The target is a DUF192 domain-containing protein from Brevibacillus.

Target sequence: MKIWNATKNRMIAQQAKCADTSVTRMLGLLGRSTLPEGQALIINPCKAVHTWFMRFSIDCLFVDQHGEIVHLMEELQPWRYTPFIKRAAYVIELPAHTIRNTQTEIGDRLEITS

Starting nanobody, numbered sequentially along the chain: QVQLVESGGGLVQAGGSLRLSCAASGFISGIIIMRWYRQAPGKEREWVAAIRVRSGSTYYADSVKGRFTISRDNAKNTVYLQMNSLKPEDTAVYYCNVLTRETEYDTDTYWGQGTQVTVSA

A model of the two together, with the target as the first chain:
Amino acid sequence: MKIWNATKNRMIAQQAKCADTSVTRMLGLLGRSTLPEGQALIINPCKAVHTWFMRFSIDCLFVDQHGEIVHLMEELQPWRYTPFIKRAAYVIELPAHTIRNTQTEIGDRLEITS
Amino acid sequence: QVQLVESGGGLVQAGGSLRLSCAASGFISGIIIMRWYRQAPGKEREWVAAIRVRSGSTYYADSVKGRFTISRDNAKNTVYLQMNSLKPEDTAVYYCNVLTRETEYDTDTYWGQGTQVTVSA
């Protein structure tokens, strides 16, 4: 799957995977030493995430059912958690600095394609 | 709570121009983005243009880029859409929309009732 920022006309991820089962959502990125540039994990459904036991920082996008970014967090460090984001339908976990490098902002519209 | 009132729609021949207005009232201090959407008969509502309140940055859908200009009057909390070189494909109900920051973690959106734009061949 690919993730496109339609508002900024920028590619967010070229190789996104979806975690849509109870087990895959729970595991997330655990056990990994990195998340390579161009990769992403879509956690669906999801309104909050944590980085307990993670080994690296990530960027997070909180996205509503229409593909609008309703909240974002840059460089979420290991051993943290996010608040519950009421409007979020799913979360996209990205390599650190992806938000800055793509100039992605709250209110941008995402498109996810195969 | 934000109230939005659009105006300026109408009937125009292809190649013509219209200027839409959207006046915002109520909780306007929380508005971070003002936007235009449109919905043609039988189609899904589509995003057209956006302006960020603080930076003034503007963004456009590819279908209108170069022909439409979004602008804002900061003093009156009014957003405009200048539509030039209109085509029959631009025929739609045009909706004003705003994104507000309610809290550090919560946002909301508000919609106007829309204004009809009809472009005849």

All structures and binding outcomes here are computed predictions, not measurements.

## Candidate 1: L99→Y

Problem: The binder's L99, in CDR3, grazes target E68, I106 and G107. True or false: L99→Y weakens predicted binding.

Solution: True, and severely. The nanobody no longer docks convincingly, perhaps because tyrosine needs more room than this spot offers. The starting design remains the current lead.

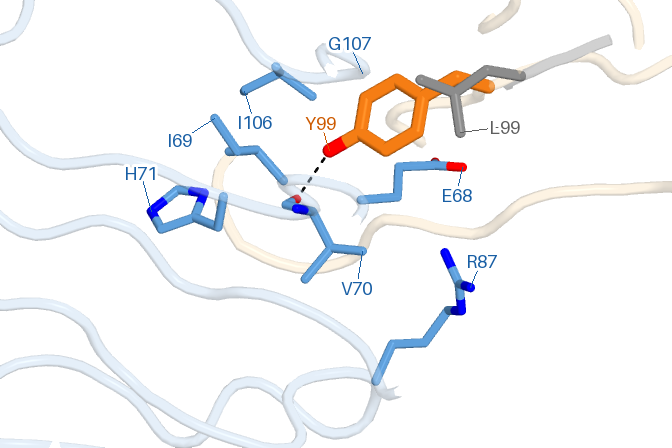
L99→Y, with the old side chain gray, the new one orange, and target residues including E68, I106 and G107 blue. The close-ups each come from a single predicted structure, whose polar contacts are dashed; only those that persist from model to model count as bonds in the text.

## Candidate 2: R101→E + T109→D

Problem: In CDR3, R101 brushes target H71 and I106, while T109 brushes target E68 and R87. Is R101→E + T109→D bad news for binding?

Solution: Yes, predicted binding falls, and the pair is dropped. E101 finds no lasting partner, D109 only skims target R87, and binder Y105 loses target I85. Added negative charge near target E68 may contribute.

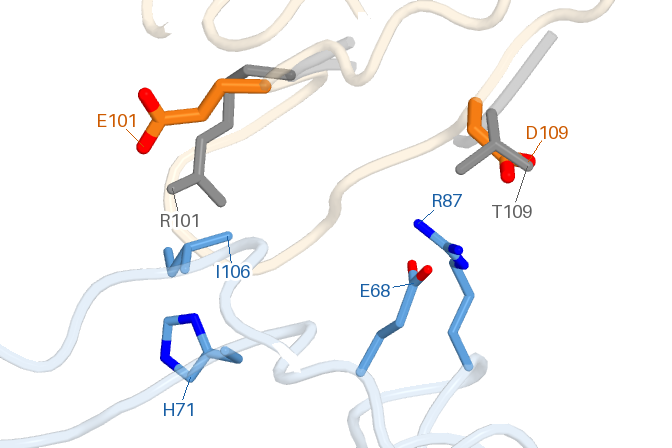
R101→E + T109→D with target E68, H71, R87 and I106.

## Candidate 3: Y59→E + D106→W

Problem: Y59 in CDR2 rests against target T7 and K8, and D106 in CDR3 grazes target K86. Is predicted binding lower or higher after Y59→E + D106→W?

Solution: Much lower, so neither is kept. No reliable complex emerges. Losing the tyrosine's packing is a plausible cause, though the bulky tryptophan could also matter.

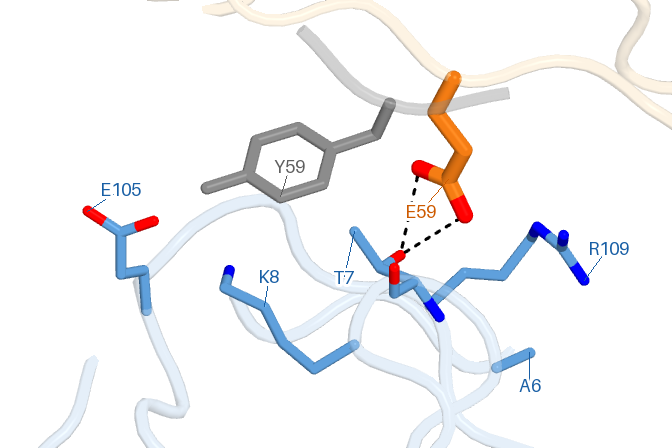
Y59→E with target T7, K8 and E105.

## Candidate 4: R52→Y

Problem: R52 in CDR2 lies against target E105, forms salt bridges with target E105 and D108, and hydrogen-bonds to the target's I106 backbone. Does R52→Y improve affinity?

Solution: Yes, predicted affinity improves, making this the current lead. Y52 packs against target T7 and E105 and hydrogen-bonds to target D108. Ring packing plus a hydroxyl apparently outweighs the salt bridges, which often contribute little when exposed to water.

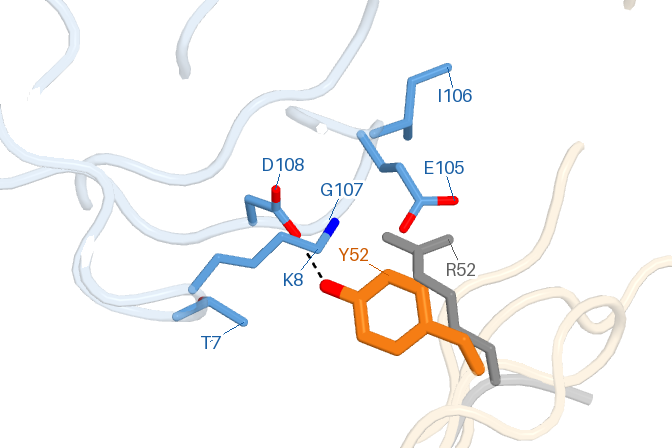
R52→Y with target T7, E105, I106 and D108.

## Candidate 5: Y52→H

Problem: The binder's new Y52 touches target T7, E105 and D108. Is the Y52→H variant predicted to bind more strongly?

Solution: No, it appears far weaker, and tyrosine stays. H52 packs and hydrogen-bonds with target E105 but misses T7 and D108, while binder I33 loses target G107. The smaller ring probably cannot span the site.

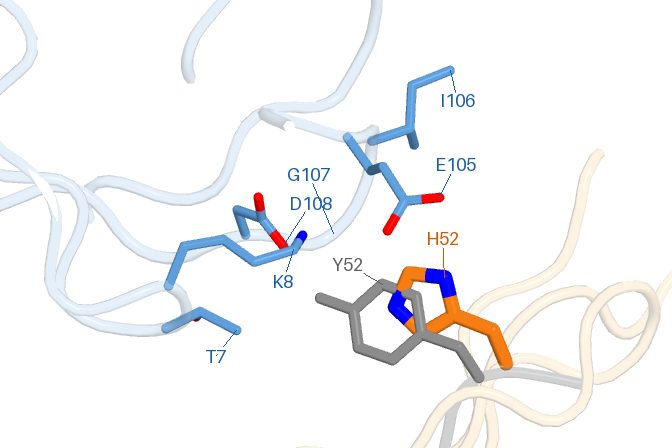
Y52→H with target T7, E105 and D108.

## Candidate 6: Y59→K + L99→F

Problem: Binder Y59 leans on target T7 and K8, and binder L99 now sits against target I106. What would you anticipate from Y59→K + L99→F?

Solution: A steep decline in predicted binding, so the current lead stands. The nanobody's placement becomes uncertain. Either removing the ring at 59 or adding one at 99 could be responsible.

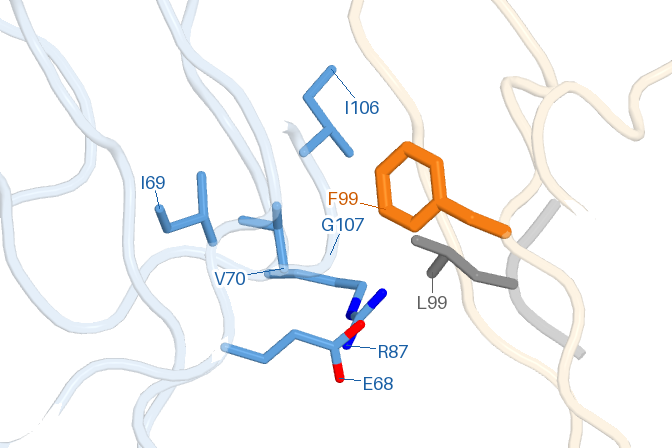
L99→F with target E68, V70 and I106.

## Candidate 7: Y59→K

Problem: True or false: Y59→K alone, replacing the binder's ring against target T7 and K8, weakens predicted binding.

Solution: True, drastically, and it is discarded. This change is enough to unsettle the docking without L99→F. Lysine likely sacrifices a flat packing surface while bringing positive charge near target K8.

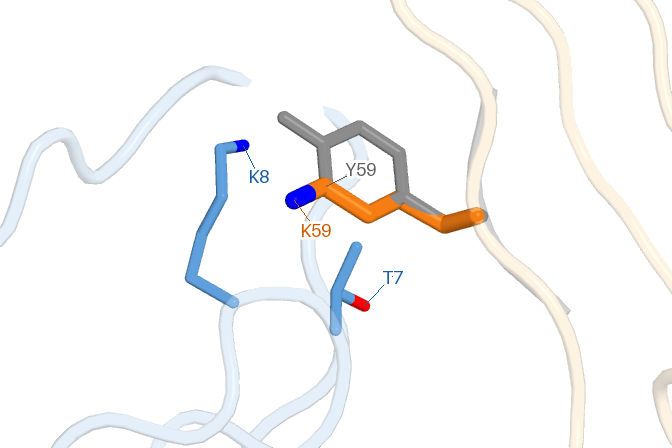
Y59→K with target T7 and K8.

## Candidate 8: Y52→W

Problem: Binder Y52 lies across target T7 and E105 and hydrogen-bonds to target D108. Is Y52→W bad news for binding?

Solution: Yes, the prediction is very bad news, and Y52 remains. W52 keeps only the T7 contact, and binder L99 loses target I106. Being aromatic seems insufficient here: tryptophan is wider and lacks the hydroxyl.

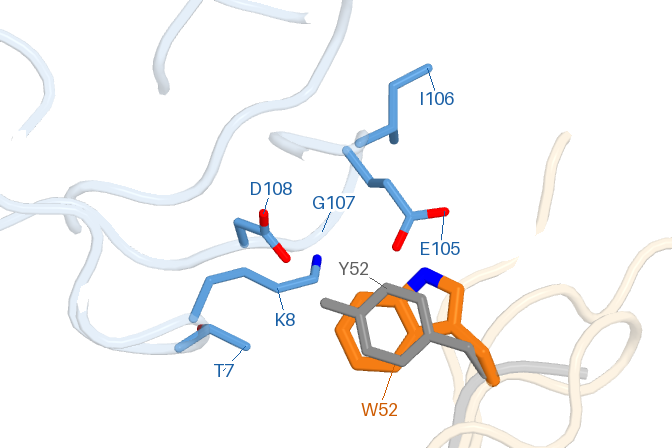
Y52→W with target T7, E105 and D108.

## Candidate 9: I33→Y

Problem: I33 in CDR1 sits against target G107. Is predicted binding lower or higher after I33→Y?

Solution: Far lower, so the change is rejected. No dependable binding arrangement appears. Glycine lets a partner approach the backbone closely, and a large ring probably prevents that approach.

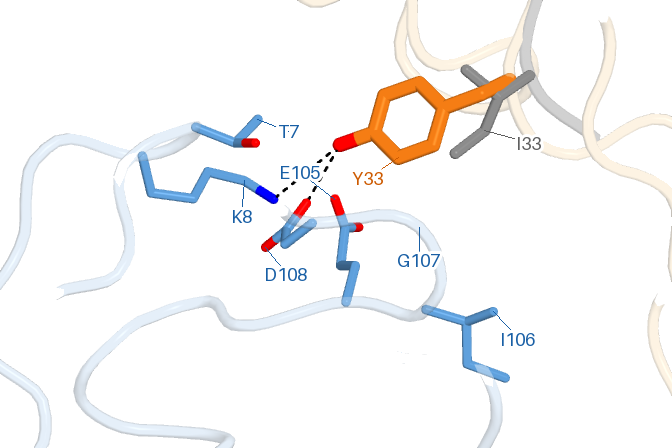
I33→Y with target I106, G107 and D108.

## Candidate 10: R35→F + Y52→S

Problem: R35 in CDR1 forms a salt bridge with target E68, while binder Y52 engages target T7, E105 and D108. Does R35→F + Y52→S improve affinity?

Solution: No, predicted affinity drops sharply, and neither is kept. The docking becomes unreliable. Phenylalanine cannot form the salt bridge and serine has little packing surface, so both may contribute.

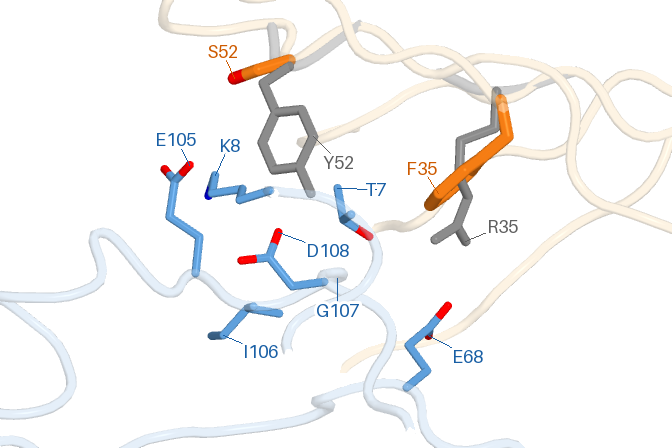
R35→F + Y52→S, laid onto the earlier design's pose, with target T7, E68, E105 and D108.

## Candidate 11: Y59→D + Y105→K

Problem: Binder Y59 covers target T7 and K8, and Y105 in CDR3 nestles against target H71, P83 and I85. Is Y59→D + Y105→K predicted to bind more strongly?

Solution: No, it appears much weaker, and both tyrosines stay. No convincing complex forms. Trading rings for charges presumably costs packing, but the share due to position 105 is unknown.

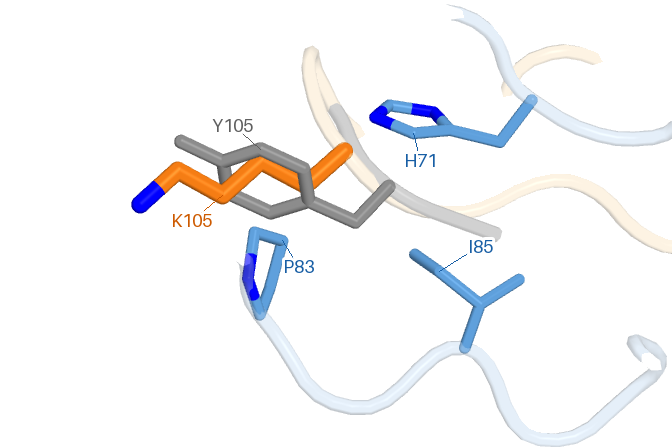
Y105→K with target H71, P83 and I85.

## Candidate 12: I32→Q + T109→R

Problem: I32 in CDR1 skims target I106, and binder T109 skims target E68 and R87. What would you expect from I32→Q + T109→R?

Solution: A large predicted decline, so the pair is dropped. Q32 makes no steady contact. R109 forms salt bridges with target D64 and E68, and the binder's own D108 pairs with target R87. However, binder Y105 loses target I85, and binder T107 loses its hydrogen bond to target R87. The new charge pairs apparently fail to compensate.

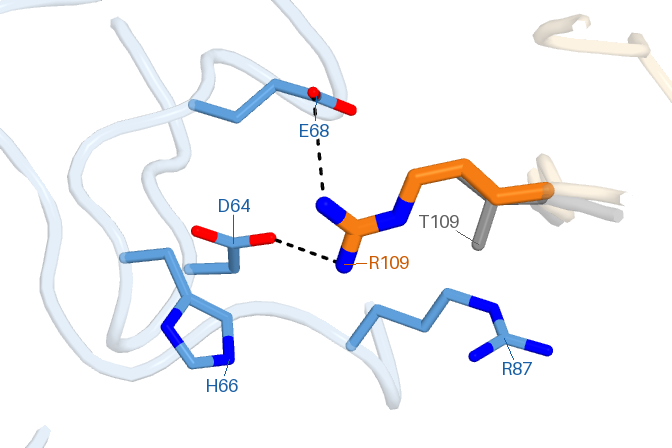
T109→R with target D64, E68 and R87.

## Candidate 13: Y52→G + R101→K

Problem: Binder Y52 contacts target T7, E105 and D108, while binder R101 just reaches target I106. True or false: Y52→G + R101→K weakens predicted binding.

Solution: True, by a wide margin, and the current lead holds. The nanobody has no clear placement. Removing the side chain at 52 is the likelier cause, though the changes are not tested separately.

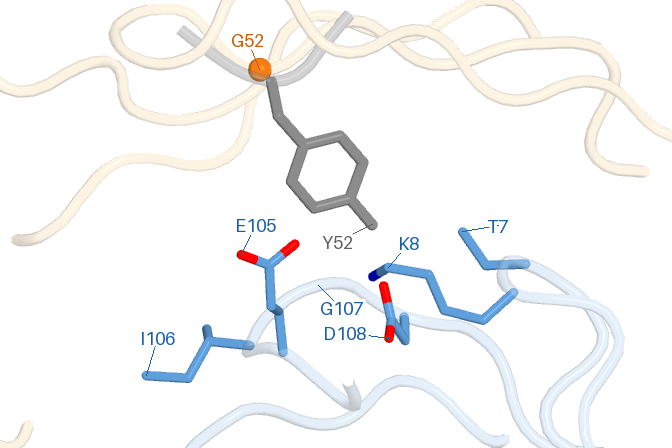
Y52→G with target T7, E105 and D108.

## Candidate 14: I33→V + T107→V

Problem: Binder I33 rests on target G107, and T107 in CDR3 hydrogen-bonds to target R87. Is I33→V + T107→V bad news for binding?

Solution: No, the prediction is good news, and both join Y52 in the current lead. V33 only grazes target G107, while V107 packs against target V70 and R87. Elsewhere, binder Y52 gains a hydrogen bond to the target's D108 backbone, binder L99 meets target E68, and binder T109 hydrogen-bonds to target R87. Swapping threonine's hydroxyl for a methyl may suit the nonpolar V70, but neither change can be credited alone.

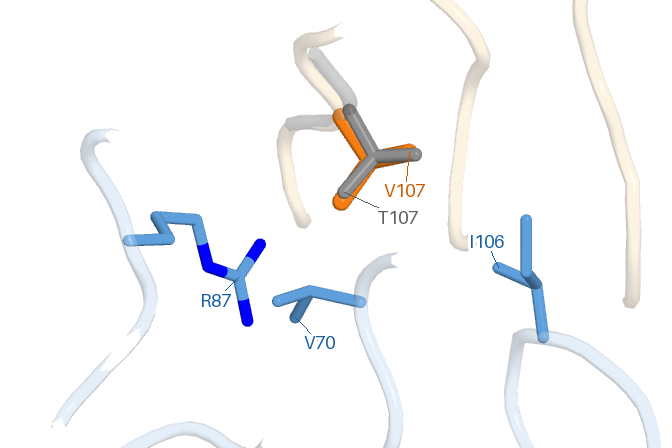
T107→V with target V70, R87 and I106.

## Candidate 15: Y52→K

Problem: Binder Y52 packs against target T7 and E105 and hydrogen-bonds to both the side chain and backbone of target D108. Is predicted binding lower or higher after Y52→K?

Solution: Much lower, so tyrosine stays. K52 touches target E105, hydrogen-bonds to the I106 backbone and forms a salt bridge with D108, but sits near the target's positive K8. Binder L99 loses target E68, and binder T109 loses its bond to target R87. Repulsion and lost ring packing probably outweigh the salt bridge.

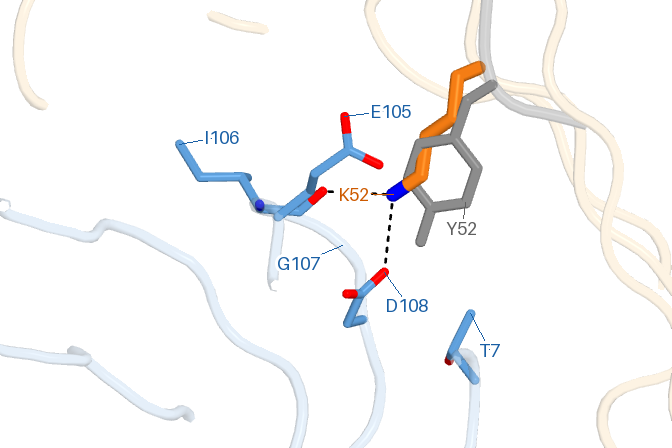
Y52→K with target T7, E105, I106 and D108.

## Candidate 16: Y105→L + D106→E

Problem: In CDR3, Y105 lies against target H71 and P83, and D106 brushes target K86. Is Y105→L + D106→E predicted to bind more strongly?

Solution: No, it appears comparable and is not adopted. L105 packs against target P83 and I85, E106 skims target F84, K86 and R87, and binder Y52 loses target T7. Leucine seems an adequate substitute on this largely nonpolar patch.

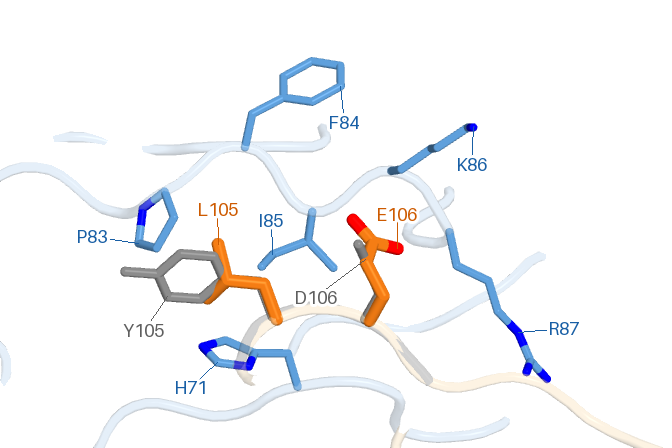
Y105→L + D106→E with target H71, P83, I85 and K86.

## Candidate 17: R101→T + V107→E

Problem: Binder R101 lightly touches target V70, H71 and I106, while binder V107 presses against target V70 and R87. What would you anticipate from R101→T + V107→E?

Solution: A major decline in predicted binding, so neither is kept. No trustworthy docking remains. Placing a charge against target V70 may be costly even with R87 nearby, although losing R101 could also matter.

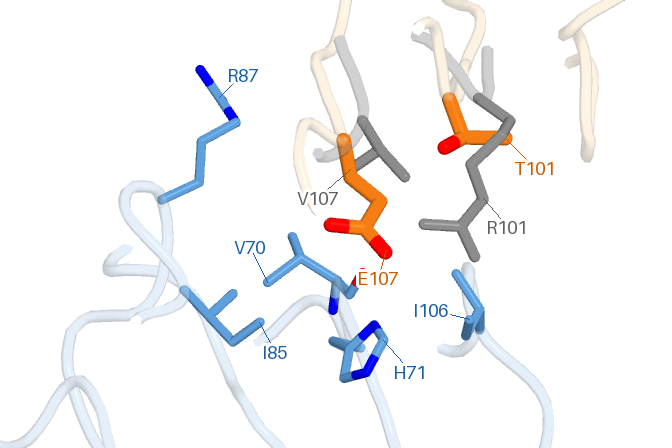
R101→T + V107→E with target V70, H71, R87 and I106.

## Candidate 18: V33→T

Problem: V33 in CDR1 makes only glancing contact with target G107. Does V33→T improve affinity?

Solution: No, predicted affinity is about steady, and valine stays. T33 grazes G107 too, likely because the two side chains are similarly shaped. Binder D108 gains a salt bridge with target R87, while binder Y52, L99 and V107 lose packing against target T7, E68 and R87, respectively.

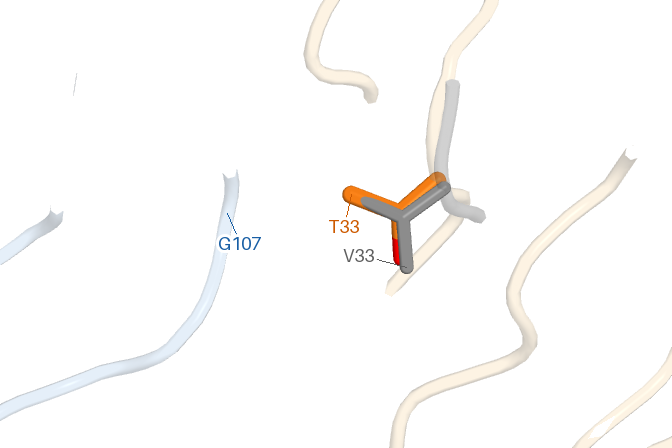
V33→T with target G107.

## The final design

The best design overall is candidate 14, carrying I33→V + R52→Y + T107→V. It is predicted to bind far better than the start, with moderate confidence in the modelled interface.

Final sequence: QVQLVESGGGLVQAGGSLRLSCAASGFISGIIVMRWYRQAPGKEREWVAAIYVRSGSTYYADSVKGRFTISRDNAKNTVYLQMNSLKPEDTAVYYCNVLTRETEYDVDTYWGQGTQVTVSA

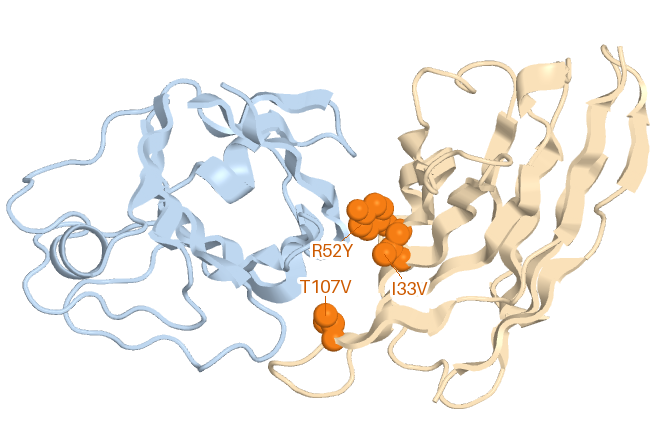
The final complex, with the target pale blue, the binder pale orange and side chains that differ from the start as orange spheres.

## What this target wants

The predictions favor a pair of tyrosines in CDR2. Y52 combines packing against target T7 and E105 with hydrogen bonds to target D108. Arginine does less well there, and histidine, tryptophan and lysine fall far short. Y59 covers target T7 and K8, and every candidate with a charge at 59 fares badly, though only lysine is tested alone.

In CDR1, the predictions favor a compact, branched residue at 33, facing target G107. R35 supplies a salt bridge to target E68 and seems worth keeping, although its contribution is never isolated.

In CDR3, they favor leucine at 99 against target E68 and I106, and tyrosine or leucine at 105 near target P83. Valine at 107, introduced together with V33, fits against target V70 and R87, while T109 hydrogen-bonds to R87.

The things to avoid are large rings at binder positions 33 and 99, and charges in place of packing residues. Extra salt bridges are no guarantee: in these predictions, a close fit appears to matter more.